Client: The target is the iron-sulfur cluster insertion protein ErpA from Francisella tularensis subsp. tularensis: MSEVVQSVDPINFTEAASLKVKELIEEEGDNSLSLRVYITGGGCSGFQYAFAFDNEVKEDDMVITKNGVRLLVDSMSFQYLVGADVDYKDDVEGAYFVIRNPNAKTTCGCGSSFSV

The starting nanobody is: QVQLQESGGGLVQAGGSLRLSCTTSGFSIRSNVLSWFRQAPGEEREFVGAIDTLINRIDYADSVKGRFTISRDNAKNTFYLQMNSLKTEDTAVYYCAAGRVHPEYAYRPEEWAYWGQGTQVTVSS

How does it sit?

Consultant: All structures and binding effects here are inferred by computation, not observed. Numbering is sequential along each chain, with no antibody scheme. In CDR1, I29 nestles among target L24, I25, E28, L33 and F53, while R30 hydrogen-bonds to target N55 and the F53 backbone. In CDR2, L54, I55 and N56 rest on the target's aromatic F51, F53, Y96 and F97, and R57 hydrogen-bonds to target Q48 and the Y49 backbone. In CDR3, P103 lies against target Y38 and A50.

Client: If the first step puts I29->Y and E104->W into the binder, is the modelled complex more or less stable?

Consultant: Predicted less stable, so the start remains our baseline. Y29 gains a hydrogen bond to target E27 but leaves I25 and L33, while W104 finds target I39, T40 and M76. Tyrosine may fit the hydrophobic patch poorly, though either mutation could be responsible.

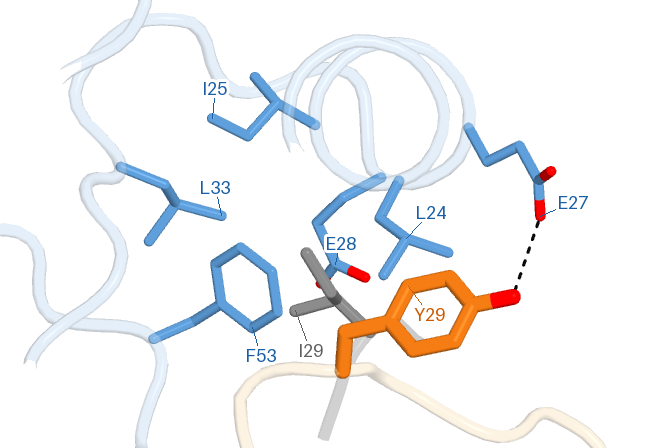
Binder I29->Y, old side chain gray and new orange, with target residues including L24, I25, E27 and F53 in blue. Dashes in these pictures mark polar contacts in a single prediction; a bond that most other predictions lack is treated as absent in the text.

Client: Are T53->V and A113->E expected to improve or spoil binding?

Consultant: They are expected to improve it, and both join the baseline. Binder residue 53 still only grazes target A95 and Y96, and 113 makes no lasting contact. Elsewhere, binder N32 gains a hydrogen bond to the target F51 backbone and binder I55 reaches target Y49, so the benefit may be indirect.

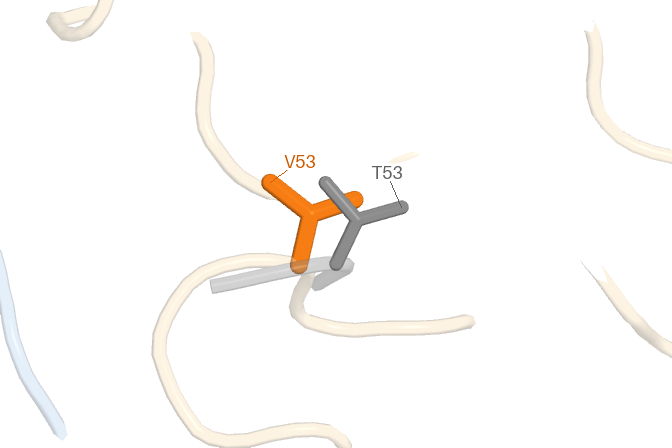
Binder T53->V, with no target residue near enough to draw.

Client: Do V33->A and A106->E improve predicted binding?

Consultant: No, they are computed as roughly neutral and are not kept. Neither position engages the target before or after. Binder N32 and R57 lose hydrogen bonds to the target backbone, at no evident net cost.

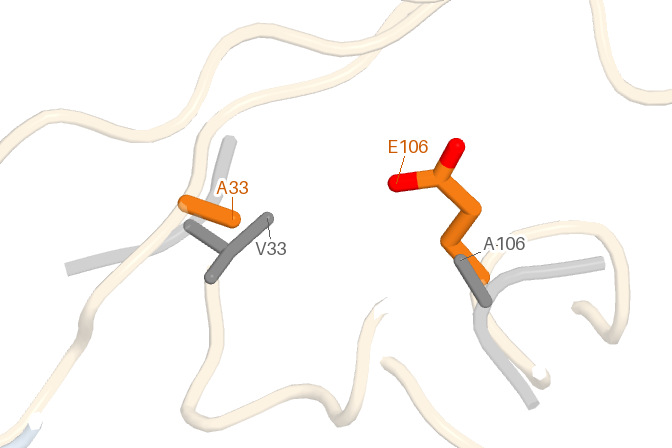
Binder V33->A and A106->E, with no target residue in drawing range.

Client: Is the variant with R30->T and N32->L predicted to bind more tightly than the baseline?

Consultant: No, far less tightly in the model. R30 forms salt bridges with target E28 and D30 and leans on L33; the short, neutral threonine does neither. L32 touches target F53 but gives up the hydrogen bond to the F51 backbone. Both polar losses plausibly contribute.

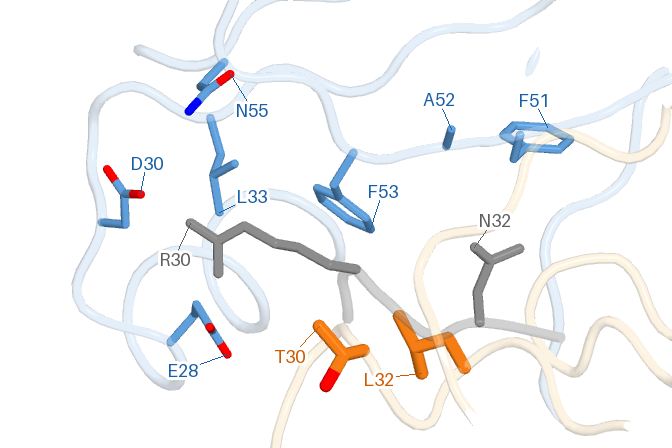
Binder R30->T and N32->L near target E28, D30, L33, F51 and F53.

Client: Would N32->Q and A106->I be worth keeping?

Consultant: Not especially; predicted binding barely changes, so the baseline stands. Q32 retains an amide and the hydrogen bond to the target F51 backbone, while binder residue 106 stays out of contact.

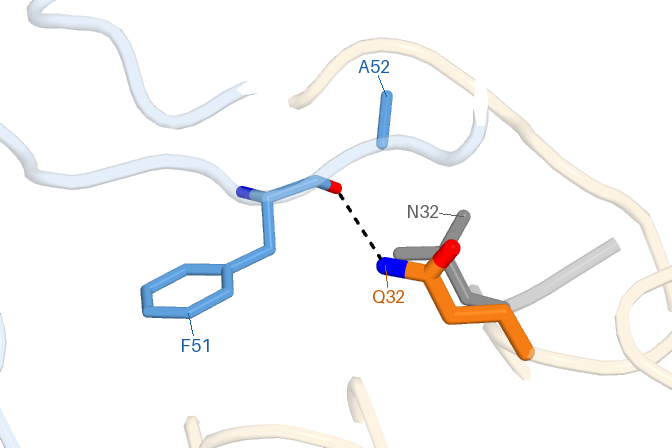
Binder N32->Q beside target F51 and A52.

Client: With I29->F and R30->S, is the modelled complex more or less stable?

Consultant: Predicted much less stable. No reliable placement emerges, so the new contacts are unknown. Crowding the patch around target L24 and F53 while removing the arginine's salt bridges is a possible cause.

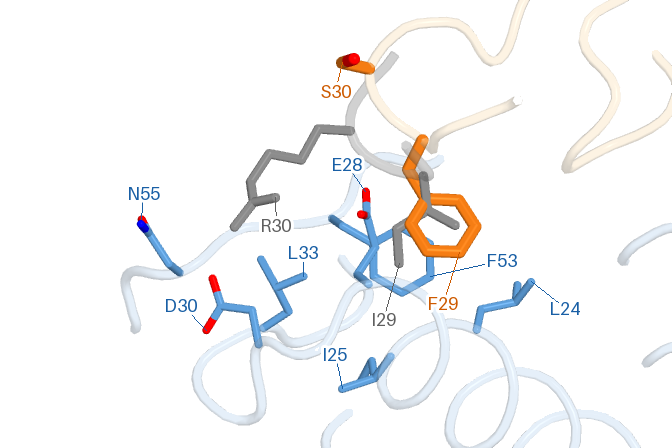
Binder I29->F and R30->S with target L24, E28, D30 and F53.

Client: Do R30->H and N56->W tend to improve or spoil predicted binding?

Consultant: They are predicted to spoil it badly. Again the binder's position is too uncertain to read. Histidine, shorter and mostly neutral, probably cannot replace the salt bridges to target E28 and D30. Whether tryptophan suits the asparagine's place against target Y96 is unresolved.

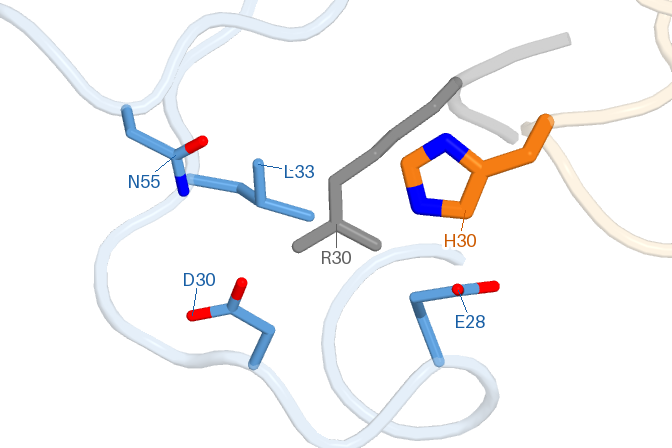
Binder R30->H with target E28, D30, L33 and N55.

Client: Does the step with L54->I and E104->Q improve predicted binding?

Consultant: No, computed binding is worse. I54 keeps the leucine's contacts with target F51, F53 and F97. Q104 still hydrogen-bonds to target T40 but lets go of G41. Binder I55 and R57 also lose their hold on target Y49, so the altered branching at 54 may unsettle its neighbours.

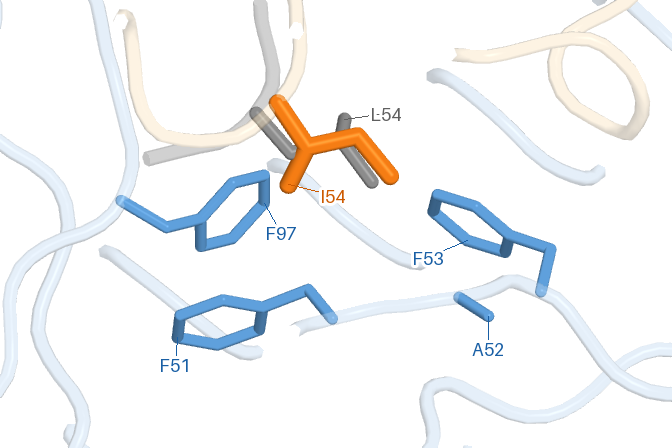
Binder L54->I among target F51, A52, F53 and F97.

Client: Is the variant with I29->M and R57->E expected to bind more tightly than the baseline?

Consultant: No, the prediction is far weaker binding. M29 keeps target L24 and F53 but no longer rests against E28 or L33. E57 hydrogen-bonds to target Q48 and S112 but loses the Y49 backbone. The binder also shifts, perhaps because both anchor points change together.

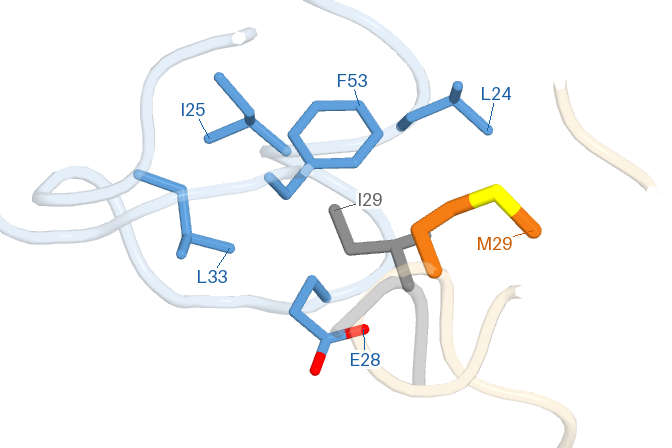
Binder I29->M among target L24, I25, E28, L33 and F53.

Client: Would I29->F and I55->T be worth adopting?

Consultant: No, predicted binding declines. F29 loses target L33, and the smaller, polar T55 holds target F51 but not Y49 or S112. Isoleucine seems to fill these sites better, though the effects cannot be separated.

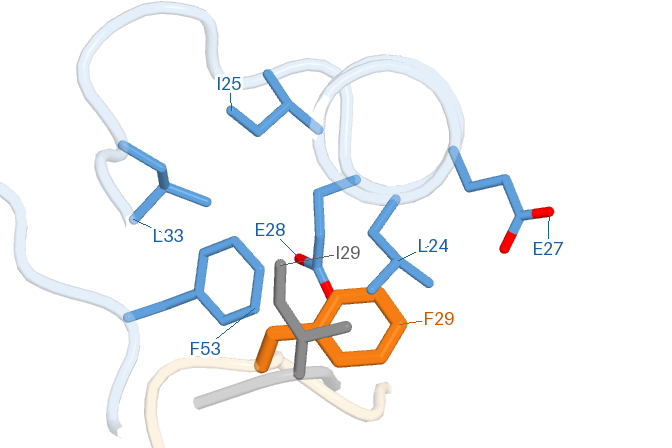
Binder I29->F near target L24, E28, L33 and F53.

Client: If I55->F and E104->S go in, is the modelled complex more or less stable?

Consultant: Less stable, by prediction. F55 trades target Y49 and S112 for L35 and F97, and binder L54 comes off target F51 and F53, suggesting crowding by the ring. S104 loses the hydrogen bonds to target T40 and G41, probably for lack of reach.

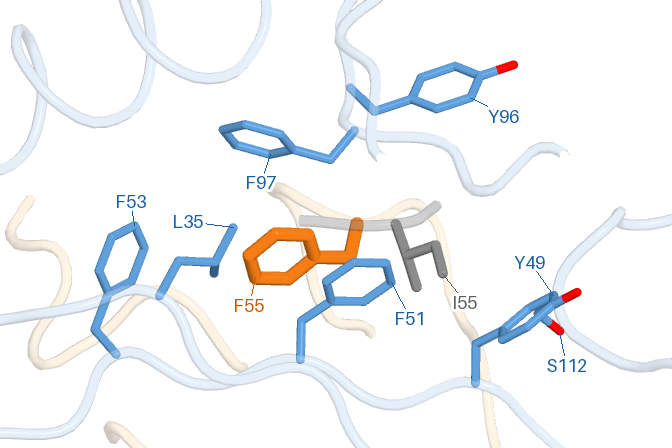
Binder I55->F with target L35, Y49, F51, F97 and S112.

Client: Are R30->S and R100->V expected to improve or spoil binding?

Consultant: They are expected to spoil it. S30 forfeits the salt bridges to target E28 and D30. V100 removes a positive charge near target R36, but also a salt bridge to target D54. Any relief from repulsion appears outweighed.

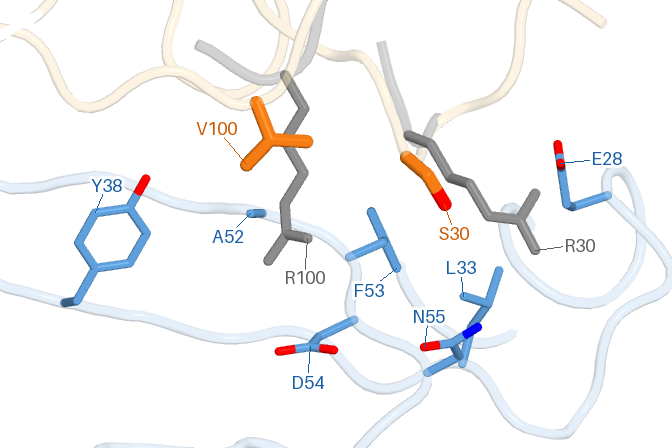
Binder R100->V and R30->S with target E28, L33, Y38, A52 and D54.

Client: Do S31->L and V33->A improve predicted binding?

Consultant: Yes, in the model, and both enter the baseline. Neither position has a lasting target contact, old or new. Binder I29 gains target I25, and binder R100 no longer sits near target R36, which may help. Other contacts are lost, however, so the explanation is incomplete.

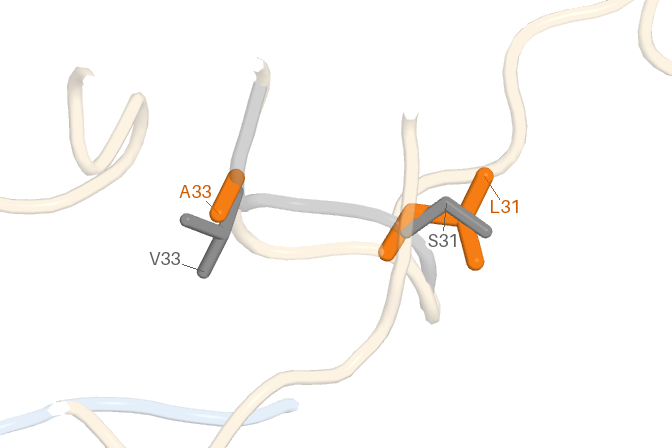
Binder S31->L and V33->A, with no target residue close enough to show.

Client: Is the variant with D59->S and E104->L predicted to bind more tightly than this baseline?

Consultant: No, about as tightly in the model, so it is set aside. S59 loses only a glancing touch on target Q48. L104 stays against target G41 without the hydrogen bond to T40, which suggests that bond is dispensable here.

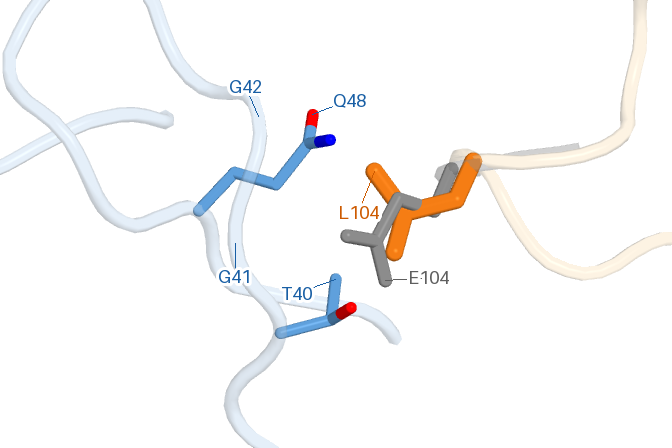
Binder E104->L beside target T40, G41, G42 and Q48.

Client: Would A106->E and P109->T be worth keeping?

Consultant: No, computed binding declines. Neither position engages the target in either form, but binder P103 leaves target T40 and A50, and binder R100 loses its hydrogen bond to the target F53 backbone. A change in CDR3 shape could explain this.

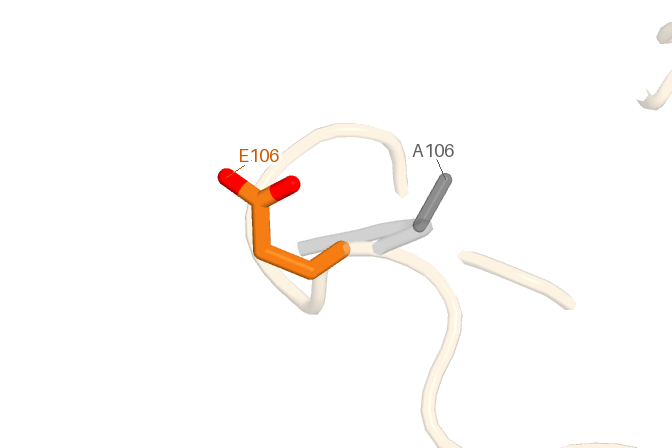
Binder A106->E, with no target residue near enough to draw.

Client: With R30->V and H102->I, is the modelled complex more or less stable?

Consultant: Predicted far less stable. V30 touches target L33 but cannot pair with the acidic E28 and D30, and I102 loses the histidine's contact with target Y38. Hydrophobic contact seems a poor substitute for those interactions.

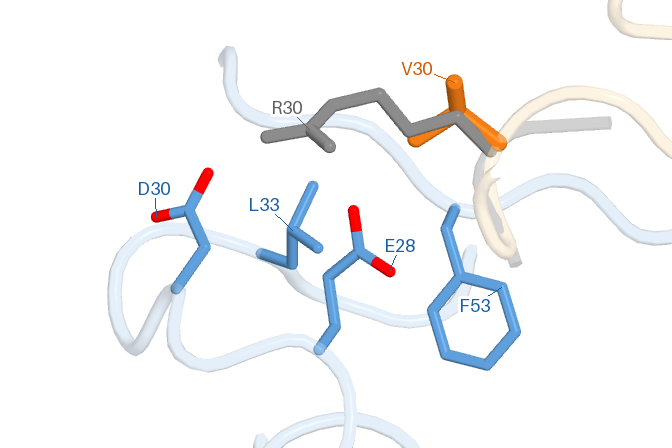
Binder R30->V with target E28, D30, L33 and F53.

Client: Do I29->M and R30->S tend to improve or spoil predicted binding?

Consultant: They are predicted to spoil it severely. M29 touches the same residues as isoleucine but loses the backbone hydrogen bond to target E28. S30 merely brushes target F53, again pointing to the missing salt bridges as a likely cost.

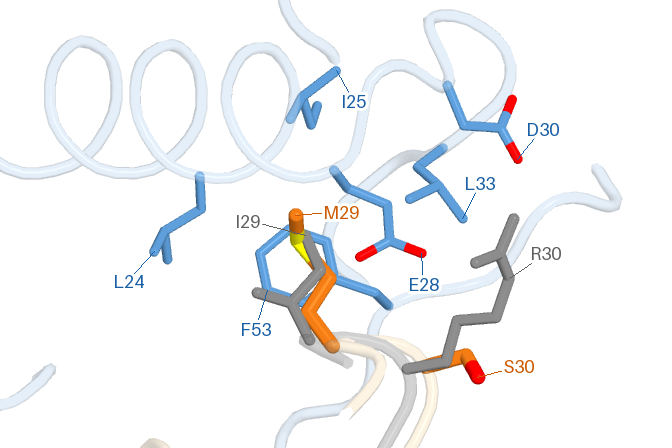
Binder I29->M and R30->S near target L24, E28, D30 and F53.

Client: Do Y107->G and W112->Y improve predicted binding?

Consultant: Yes, computed binding improves, and both are kept. Neither binder position makes a lasting target contact before or after, so the contacts do not explain the gain.

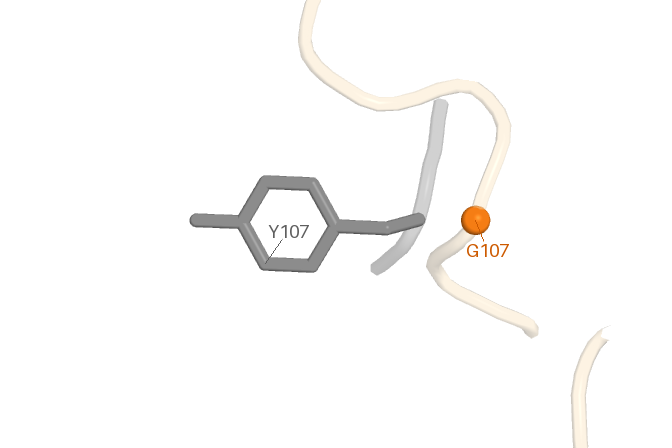
Binder Y107->G, with no target residue in drawing range.

Client: Which design is best overall?

Consultant: The one carrying S31->L, V33->A, T53->V, Y107->G, W112->Y and A113->E. It is predicted to bind far better than the start, with a confidently modelled interface.

Its sequence is: QVQLQESGGGLVQAGGSLRLSCTTSGFSIRLNALSWFRQAPGEEREFVGAIDVLINRIDYADSVKGRFTISRDNAKNTFYLQMNSLKTEDTAVYYCAAGRVHPEYAGRPEEYEYWGQGTQVTVSS

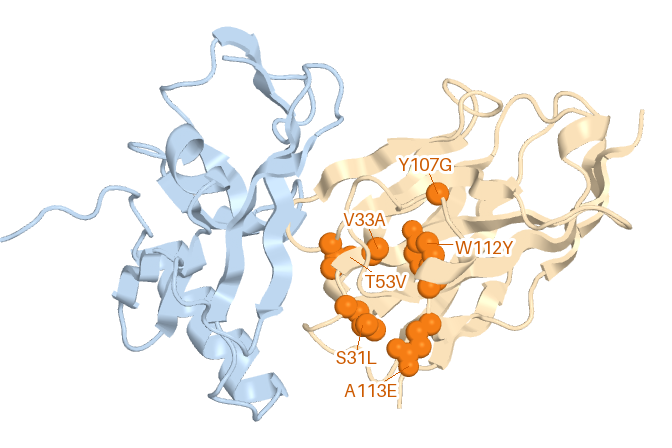
The final complex, target pale blue and binder pale orange, with side chains that differ from the start as orange spheres.

Client: What does this target want from a binder?

Consultant: In CDR1, the predictions favor a branched aliphatic I29 in the patch formed by target L24, I25, L33 and F53, beside a long, positive R30 facing the target's acidic E28 and D30. In CDR2, they favor aliphatic L54 and I55 on target Y49, F51, F53 and F97, with R57 hydrogen-bonding to target Q48 and the Y49 backbone. In CDR3, R100 bonds to the target F53 backbone, while H102, P103 and E104 cover target Y38, T40, G41 and A50. Leucine appears tolerable at binder 104.

The predictions disfavor replacing binder R30, putting rings or methionine at 29, or reshaping 54, 55 and 57, although every such mutation comes paired with another. All the predicted gains come from positions with little or no target contact, so the favored approach is to preserve the anchors and vary the residues around them, bearing in mind that these changes too can cost predicted binding.